The target is an NAD(P)-binding domain-containing protein from Leotiomycetes.

Target sequence: MLPIIGFFGATGGCAAACLAYCLREGYTCTALVRNADKLTKLLSAHDISASTIAAQLTVIVGNVKNAEDVRKTLFSNSGSCVDIVISGLGAAPTWKAGALVPSIDDPTVCTEATTLILSTLRAGLGDTPKQKPFIAVISTTGMSEHGRDIPLLYVPLYHWLLKVPHKDKKAMEELIIGAKDEGLIRDYCSVRATLLTDGEELGMGKIRAAVEGEDNLGEGAIGYTISRRDVGLWIFEEIVKKYQVGETTEEGRPVRGIARITY

Starting nanobody, numbered sequentially along the chain: QVQLVESGGGLVQPGGSLRLSCAASGFIFKDFTMNWVRQPPGKGLEWVSDISSNPVVTTYVDSVEGRFTIIRDNDKKMVYLQMTSLKTEDTAVYYCAKDLGLPGINLFFHEGQGTQVTVSS

Here is the predicted structure of the unmutated complex.
Amino acid sequence: MLPIIGFFGATGGCAAACLAYCLREGYTCTALVRNADKLTKLLSAHDISASTIAAQLTVIVGNVKNAEDVRKTLFSNSGSCVDIVISGLGAAPTWKAGALVPSIDDPTVCTEATTLILSTLRAGLGDTPKQKPFIAVISTTGMSEHGRDIPLLYVPLYHWLLKVPHKDKKAMEELIIGAKDEGLIRDYCSVRATLLTDGEELGMGKIRAAVEGEDNLGEGAIGYTISRRDVGLWIFEEIVKKYQVGETTEEGRPVRGIARITY
Amino acid sequence: QVQLVESGGGLVQPGGSLRLSCAASGFIFKDFTMNWVRQPPGKGLEWVSDISSNPVVTTYVDSVEGRFTIIRDNDKKMVYLQMTSLKTEDTAVYYCAKDLGLPGINLFFHEGQGTQVTVSS
Repeated sequence: MLPIIGFFGATGGCAAACLAYCLREGYTCTALVRNADKLTKLLSAHDISASTIAAQLTVIVGNVKNAEDVRKTLFSNSGSCVDIVISGLGAAPTWKAGALVPSIDDPTVCTEATTLILSTLRAGLGDTPKQKPFIAVISTTGMSEHGRDIPLLYVPLYHWLLKVPHKDKKAMEELIIGAKDEGLIRDYCSVRATLLTDGEELGMGKIRAAVEGEDNLGEGAIGYTISRRDVGLWIFEEIVKKYQVGETTEEGRPVRGIARITY
Repeated sequence: QVQLVESGGGLVQPGGSLRLSCAASGFIFKDFTMNWVRQPPGKGLEWVSDISSNPVVTTYVDSVEGRFTIIRDNDKKMVYLQMTSLKTEDTAVYYCAKDLGLPGINLFFHEGQGTQVTVSS
């Protein structure tokens, strides 16, 4: 039995690639998007047919800050919760009048959306839920508390330019960890990617991954770039395909914790 | 070294059309999302449109949707912006910009002089 997957930020390149892998492989998905035509166009560009979309994908047109839209994404009409949540949310830049450098249009979007997702789960799952979702979020490198997780050449960029977005992403991760600790979710993976390209899929053999708090921390998976398609592939292969509905077995369980991925 | 050279601007009446070009070099062009941004007189930069690669997907700011079309030619390493139904508020210096690829953070790299578009009676 395949898991059911709910997507937030599905028009983001990494999340869209993952969604395309899920649909191609027969998975049932929901996605909350602001623009259904944009999602359909993006999935068509990933070679997903209209018939596959109609059969396997429920599109919720709405806003990640609207509780009812979030609820419709997480729960079926019968009240069943999705098995996996994949969130690719992030802020878009804006330019204020007279500014030479963009500002972030929503400096807390990841934190606010995650708060609403978790409160919606808390309201809909009840006291002794039969199933609790696994939550994967797409994050960025340069936030490790366990030493340098980026190449030395990137240090000035990350220190000076990314302070606000890193703060939002870090707060989002803390909420997810707290939800696991309180028993609201089954488990989590924060997928911290390096700089993203639109490059070709190089495949699982080219992707390096390291989980924080393990013996390879700090030296494993430090790199410069990864393509959006390979981030989507990694999430599909290491999280979606390895998830088993019901009880998780030791064999083939999803990657959990804070994972850094790069070429 | 990344180089982006814009051209094709000019003076045009409201309702008119122009096609902007951007010649790119110094990077693997097909691996990066390309953008058009513009700077109206006395204002900061504003994002206009982008076009990804693998797959090719286009997006636009609401005020130009349906009027502007972004196009890429990966063989020639060119980006174009086909503008129609031009309005006086489209008057700006237009820049071609390369995406930096920051997850969840849309920052752009541009080095060109830009190309001036003036929409005026």

Nothing here is measured in a lab: all structures and effects on binding are computed.

## Step 1: Position 103

Problem: In the binder's CDR3 loop, P103 touches target T140, A193 and L196. How would P to N at position 103 change engagement?

Solution: Predicted engagement is about the same, so the starting design remains the reference, the best so far. Asparagine keeps target L196 and hydrogen-bonds to the S139 backbone, perhaps offsetting the lost proline contacts.

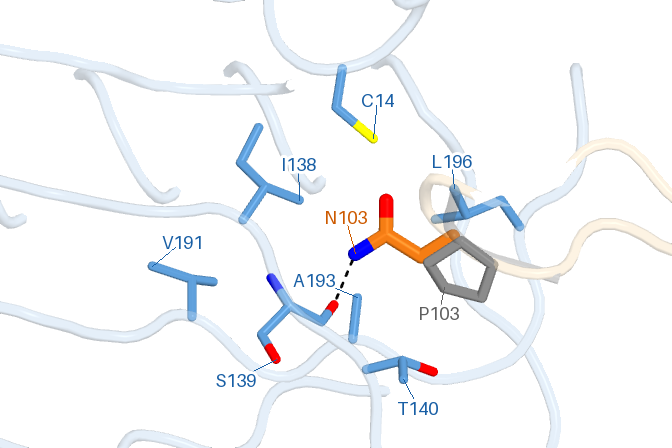
P to N at position 103 near target S139 and L196, with the old side chain gray, the new one orange and target residues blue. Each close-up shows one of several predicted models, with close polar atoms joined by dashes; only those that persist from model to model count as bonds in the text.

## Step 2: Positions 32 and 58

Problem: Binder F32, in CDR1, rests against target T197, while binder T58, in CDR2, grazes target K41. Is there any binding benefit from F to Y at position 32 with T to S at position 58?

Solution: Yes, a predicted benefit, and both substitutions enter the reference. Their own contacts stay the same and do not explain the gain, though binder L107 now reaches target L161.

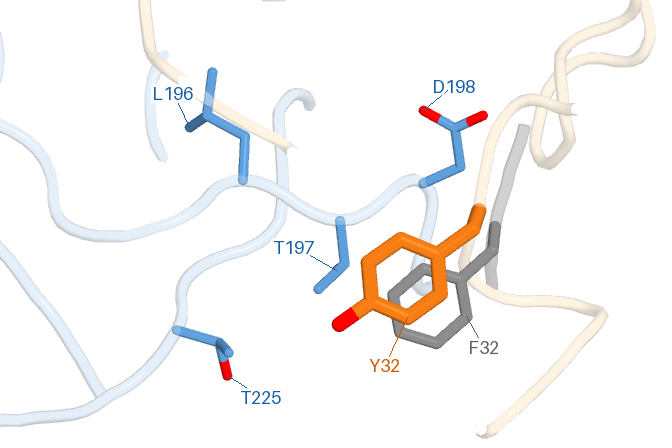
F to Y at position 32, beside target T197 and D198.

## Step 3: Positions 102 and 106

Problem: In CDR3, binder L102 touches target L162 and L195, and binder N106 shares a backbone hydrogen bond with target A91. Do L to Y at position 102 and N to S at position 106 tighten or loosen the modelled complex?

Solution: They tighten it in the model, and both are kept. Tyrosine contacts target T140, L162, P165 and H166, hydrogen-bonding to the histidine's side chain and backbone. Serine lies against target P93. A ring with a hydroxyl plausibly suits this partly polar pocket, though this step cannot separate the substitutions.

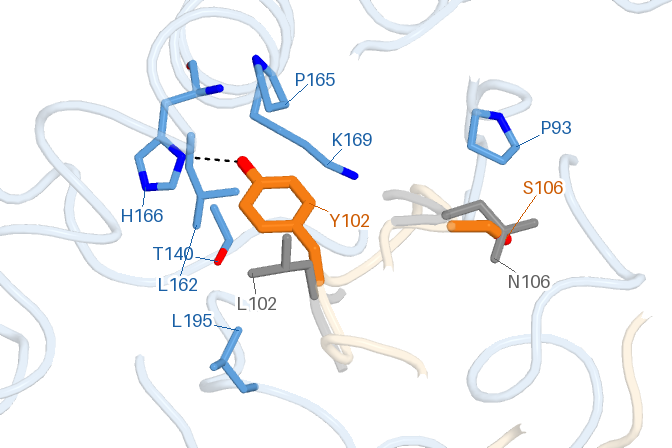
L to Y at position 102 and N to S at position 106, with target P93, L162 and H166.

## Step 4: Position 58

Problem: The backbone of binder S58 now hydrogen-bonds to target K41. How would S to T at position 58 change engagement?

Solution: Predicted engagement hardly moves, and serine stays. Threonine only brushes target K41. This reversal suggests that binder Y32 supplies the gain in step 2.

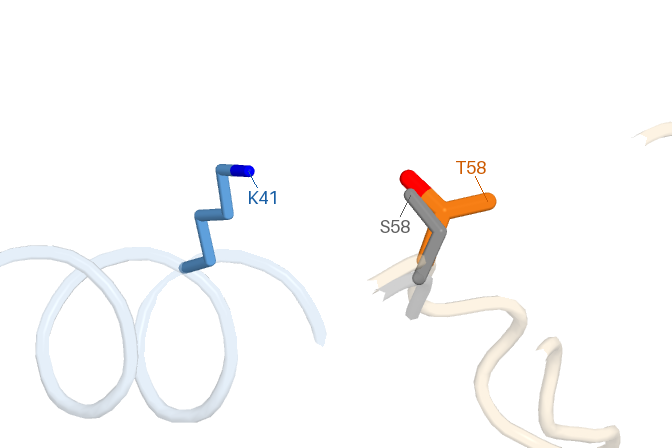
S to T at position 58, next to target K41.

## Step 5: Position 55

Problem: Binder P55, in CDR2, sits against target helix residues A45 and H46. Any binding benefit from P to F at position 55?

Solution: None. It is a large predicted liability, so proline stays. Phenylalanine keeps only target A45, and binder S53 loses its backbone hydrogen bond to target D198. The compact, rigid proline probably holds this loop in shape.

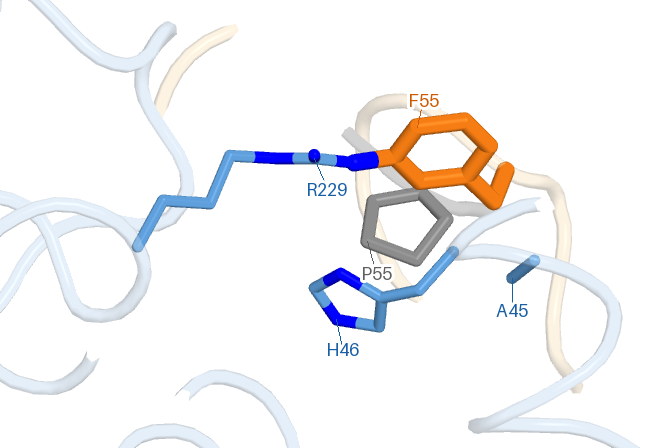
P to F at position 55, near target A45 and H46.

## Step 6: Positions 105 and 107

Problem: Binder I105 contacts target A91, I104 and P165, and binder L107 contacts target P102. Do I to V at position 105 and L to V at position 107 tighten or loosen the modelled complex?

Solution: Neither; the prediction is essentially unchanged, and the reference stands. Both valines merely skim the target, while binder L100 picks up target L162. The trimmed contacts may matter little, or the new one may compensate.

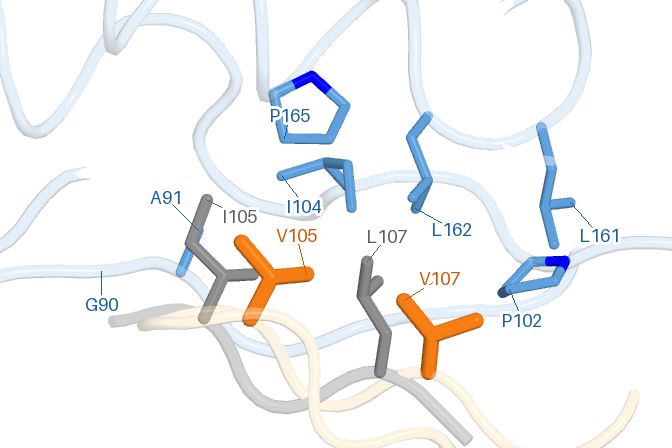
I to V at position 105 and L to V at position 107, with target A91, P102 and P165.

## Step 7: Positions 32 and 101

Problem: Binder Y32 touches target T197, and binder G101, in CDR3, hydrogen-bonds backbone to backbone with target L196. How would Y to F at position 32 and G to Y at position 101 change engagement?

Solution: They greatly weaken predicted engagement and are dropped. Phenylalanine still touches target T197. The new tyrosine keeps the backbone bond and hydrogen-bonds to target R228, but that arginine loses its salt bridge with binder D99. Bulk at 101 probably disrupts the charge pair, and losing Y32 may add to the cost.

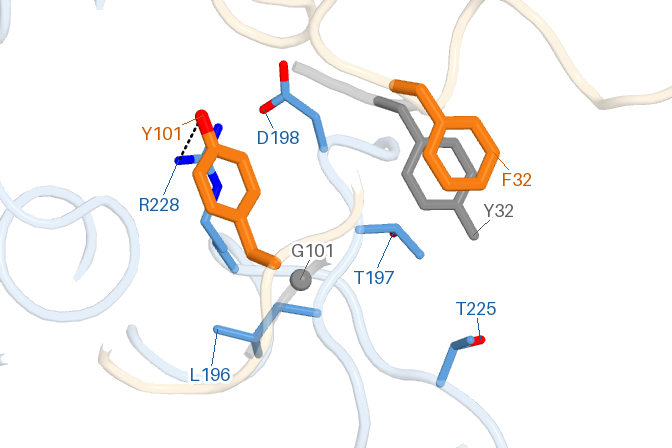
G to Y at position 101 and Y to F at position 32, with target L196, T197 and R228.

## Step 8: Positions 102 and 106

Problem: Binder Y102 occupies the pocket by target H166, and binder S106 touches target P93. Any binding benefit from Y to L at position 102 with S to P at position 106?

Solution: None. The pair is a predicted liability and is discarded. Leucine returns to target L162 and L195, and proline meets target A91, A92, P93 and I104. Losing the hydrogen bonds to H166 likely outweighs that added contact, though proline could carry its own cost.

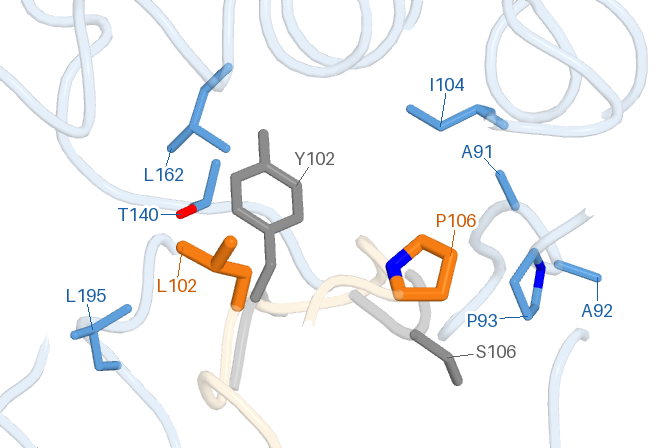
Y to L at position 102 and S to P at position 106, with target P93, L162 and L195.

## Step 9: Position 107

Problem: Binder L107 leans on target P102. Does L to F at position 107 tighten or loosen the modelled complex?

Solution: Neither; predicted binding is about level, and leucine stays. The ring also reaches target I104, L162 and P165, so extra hydrophobic contact here seems to add little.

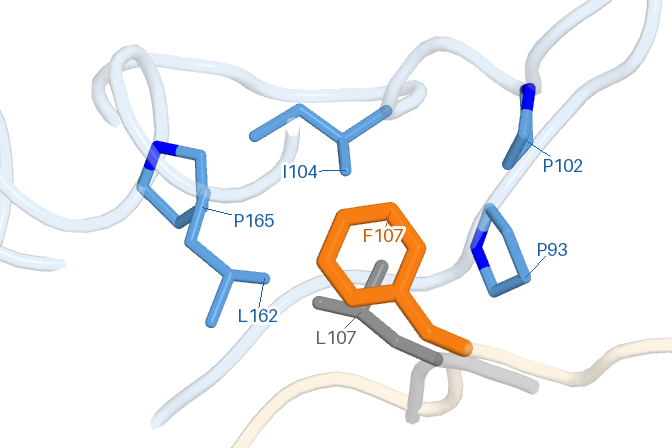
L to F at position 107, among target P102, I104, L162 and P165.

## Step 10: Position 104

Problem: Binder G104, midway along CDR3, shares a backbone hydrogen bond with target G90. How would G to E at position 104 change engagement?

Solution: It strengthens predicted engagement and joins the reference. Glutamate trades that bond for contact with target G12, C14, G88 and I138, and binder S106 gains a backbone bond to target A91. The long side chain probably fills empty space, and its charge may suit the start of the helix near target G13.

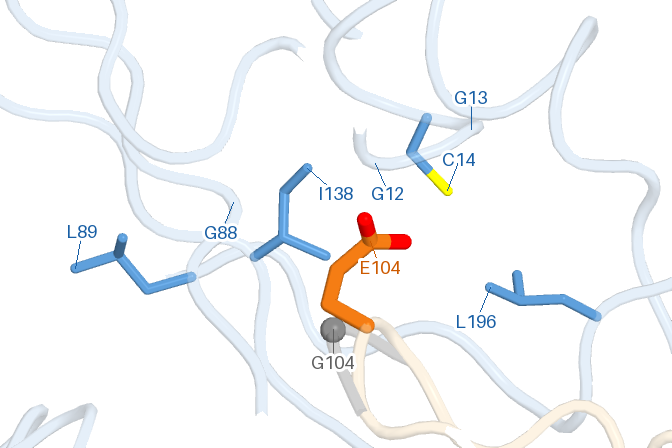
G to E at position 104, near target G12, C14, G88 and I138.

## Step 11: Positions 102 and 106

Problem: Binder Y102 hydrogen-bonds to target H166, and the backbone of binder S106 to that of target A91. Do Y to T at position 102 and S to I at position 106 tighten or loosen the modelled complex?

Solution: The modelled complex loosens, so neither is kept. Threonine touches target L162 and L195 but misses H166, and isoleucine makes only glancing contact, without the A91 bond. Binder N54 also loses a hydrogen bond to target R229. Either substitution could be responsible.

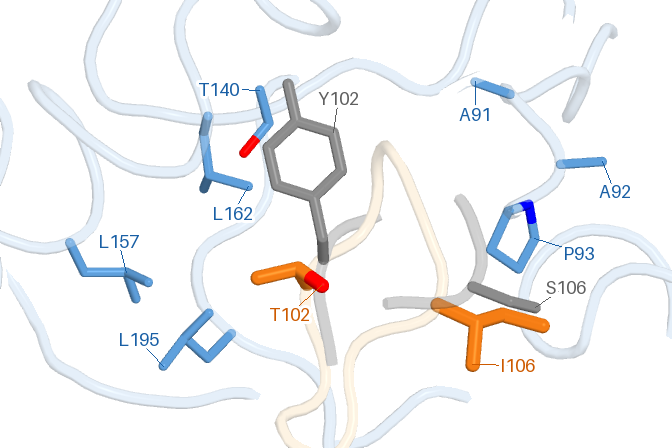
Y to T at position 102 and S to I at position 106, with target A91, L162 and L195.

## Step 12: Positions 32 and 104

Problem: Binder Y32 rests on target T197, and binder E104 reaches target G12, C14, G88 and I138. Any binding benefit from Y to R at position 32 with E to L at position 104?

Solution: None. The predicted loss is large, and the reference stands. Arginine leaves target T197 and hydrogen-bonds to the L196 backbone, while leucine contacts only target G90. Vacating the glutamate's pocket and removing the aromatic ring may both contribute.

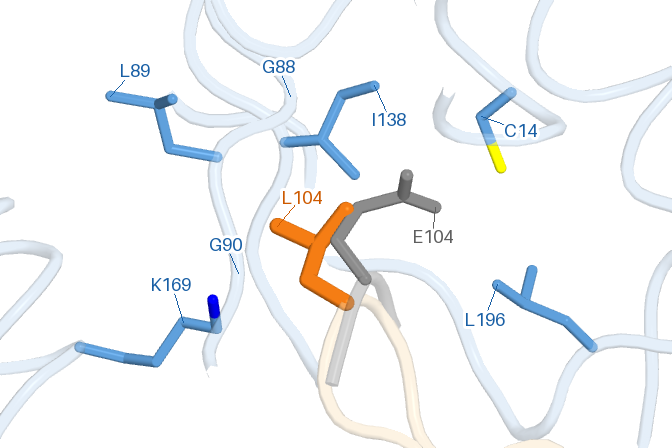
E to L at position 104, near target C14, G90 and I138.

## Step 13: Position 102

Problem: Binder Y102 spans target T140, L162, P165 and H166. How would Y to V at position 102 change engagement?

Solution: It weakens predicted engagement, so tyrosine stays. Valine retains only target L162, and neighbouring binder P103 and E104 lose contacts too. This lone substitution supports a role for tyrosine, probably through its reach and its hydrogen bonds to target H166, which leucine and threonine also fail to make.

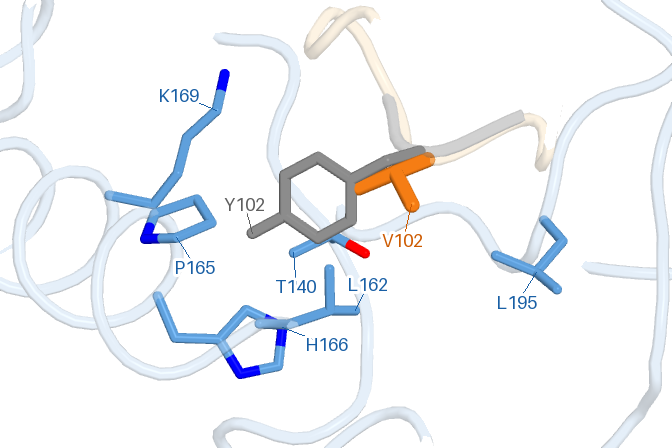
Y to V at position 102, with target T140, L162, P165 and H166.

## Step 14: Position 54

Problem: Binder N54, in CDR2, touches target E200 and hydrogen-bonds to target R229 and the G199 backbone. Does N to I at position 54 tighten or loosen the modelled complex?

Solution: It loosens the modelled complex and is dropped. Only the contact with target E200 survives. This polar site apparently favors an amide that can donate and accept hydrogen bonds, which isoleucine's side chain cannot do.

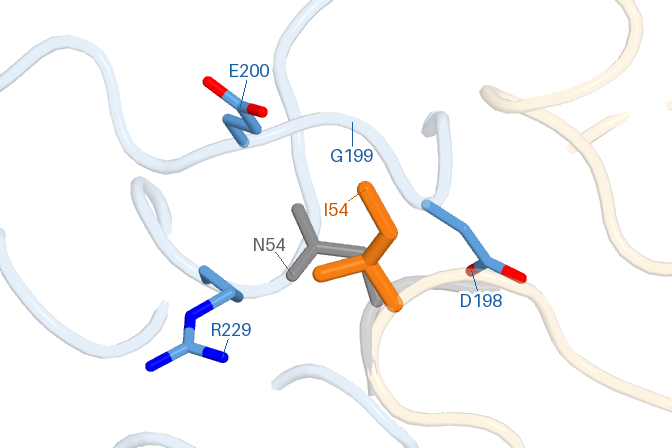
N to I at position 54, beside target G199, E200 and R229.

## Step 15: Positions 52 and 104

Problem: Binder S52, in CDR2, grazes target D198, and binder E104 extends to target G12 and C14. Any binding benefit from S to T at position 52 with E to D at position 104?

Solution: None; predicted binding falls, and neither is kept. Threonine likewise grazes target D198. Aspartate holds target G88 and I138 and gains a backbone bond to A91, but misses G12 and C14. With charge conserved, shorter reach is a plausible cause, although position 52 may contribute.

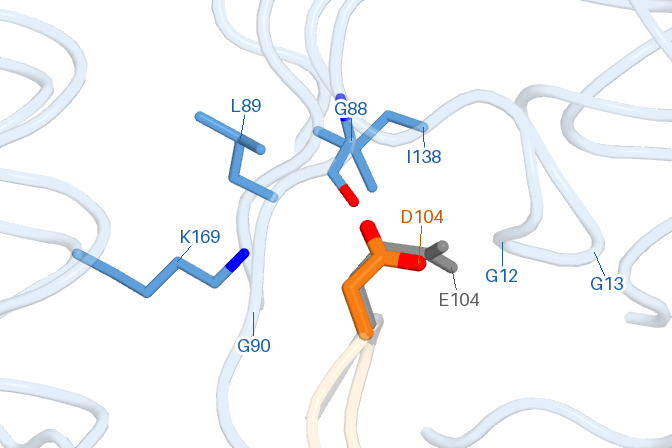
E to D at position 104, near target G12, G88 and I138.

## Step 16: Positions 31 and 101

Problem: Binder D31, in CDR1, touches target G199 and shares a backbone hydrogen bond with target D198, as binder G101 does with target L196. How would D to T at position 31 and G to V at position 101 change engagement?

Solution: Predicted engagement drops sharply, and the reference stands. Those contacts persist and valine adds target R228, but binder P103 and S106 lose backbone bonds to target K169 and A91, respectively. As in step 7, a side chain at 101 may disturb the loop's fit, though neither step isolates it.

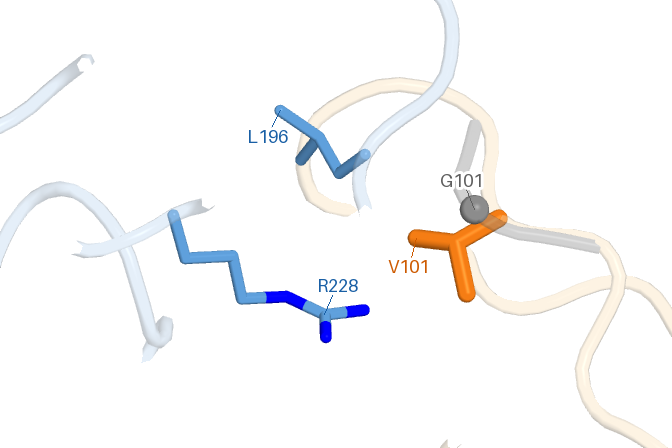
G to V at position 101, with target L196 and R228.

## Step 17: Position 58

Problem: Binder S58 hydrogen-bonds through its backbone to target K41. Does S to F at position 58 tighten or loosen the modelled complex?

Solution: Neither; the prediction is much the same, and serine stays. Phenylalanine finds no consistent partner on the target, suggesting that the K41 bond is dispensable.

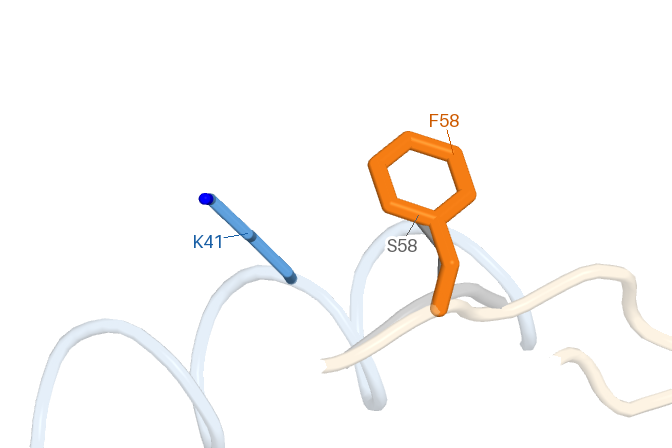
S to F at position 58, near target K41.

## The final design

The best design comes from step 10, and its predicted binding is far better than the starting nanobody's, with a confidently modelled interface. It carries F to Y at position 32, T to S at position 58, L to Y at position 102, G to E at position 104 and N to S at position 106.

Final sequence: QVQLVESGGGLVQPGGSLRLSCAASGFIFKDYTMNWVRQPPGKGLEWVSDISSNPVVSTYVDSVEGRFTIIRDNDKKMVYLQMTSLKTEDTAVYYCAKDLGYPEISLFFHEGQGTQVTVSS

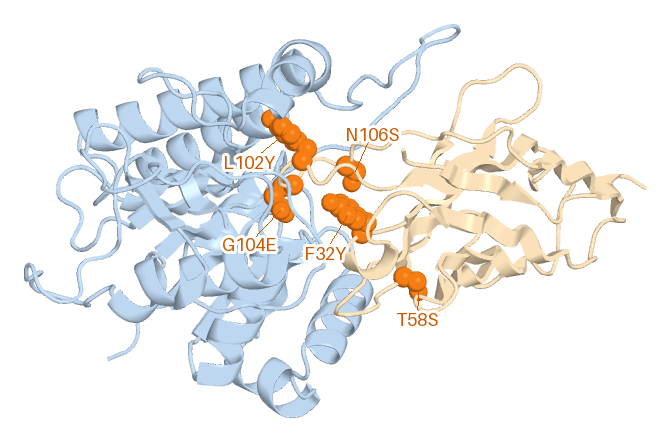
The whole final complex, with the target pale blue, the binder pale orange and side chains that differ from the start as orange spheres.

## What this target wants

In CDR3, the predictions favor long side chains with polar tips: tyrosine at 102 to reach target H166, and glutamate at 104 to reach target G12 and C14. Every variant replacing either is predicted to bind less well. They also favor keeping glycine at 101, near the salt bridge between binder D99 and target R228, though that evidence comes from paired substitutions.

In the other loops, the model prefers tyrosine at 32 against target T197, asparagine at 54 bonding to target G199 and R229, and proline at 55 against target A45 and H46. Binder positions 58, 103, 105 and 107 tolerate the substitutions tried.

The predictions argue against bulk at 55 or 101, shorter side chains at 102 or 104, and a hydrophobic replacement for the amide at 54.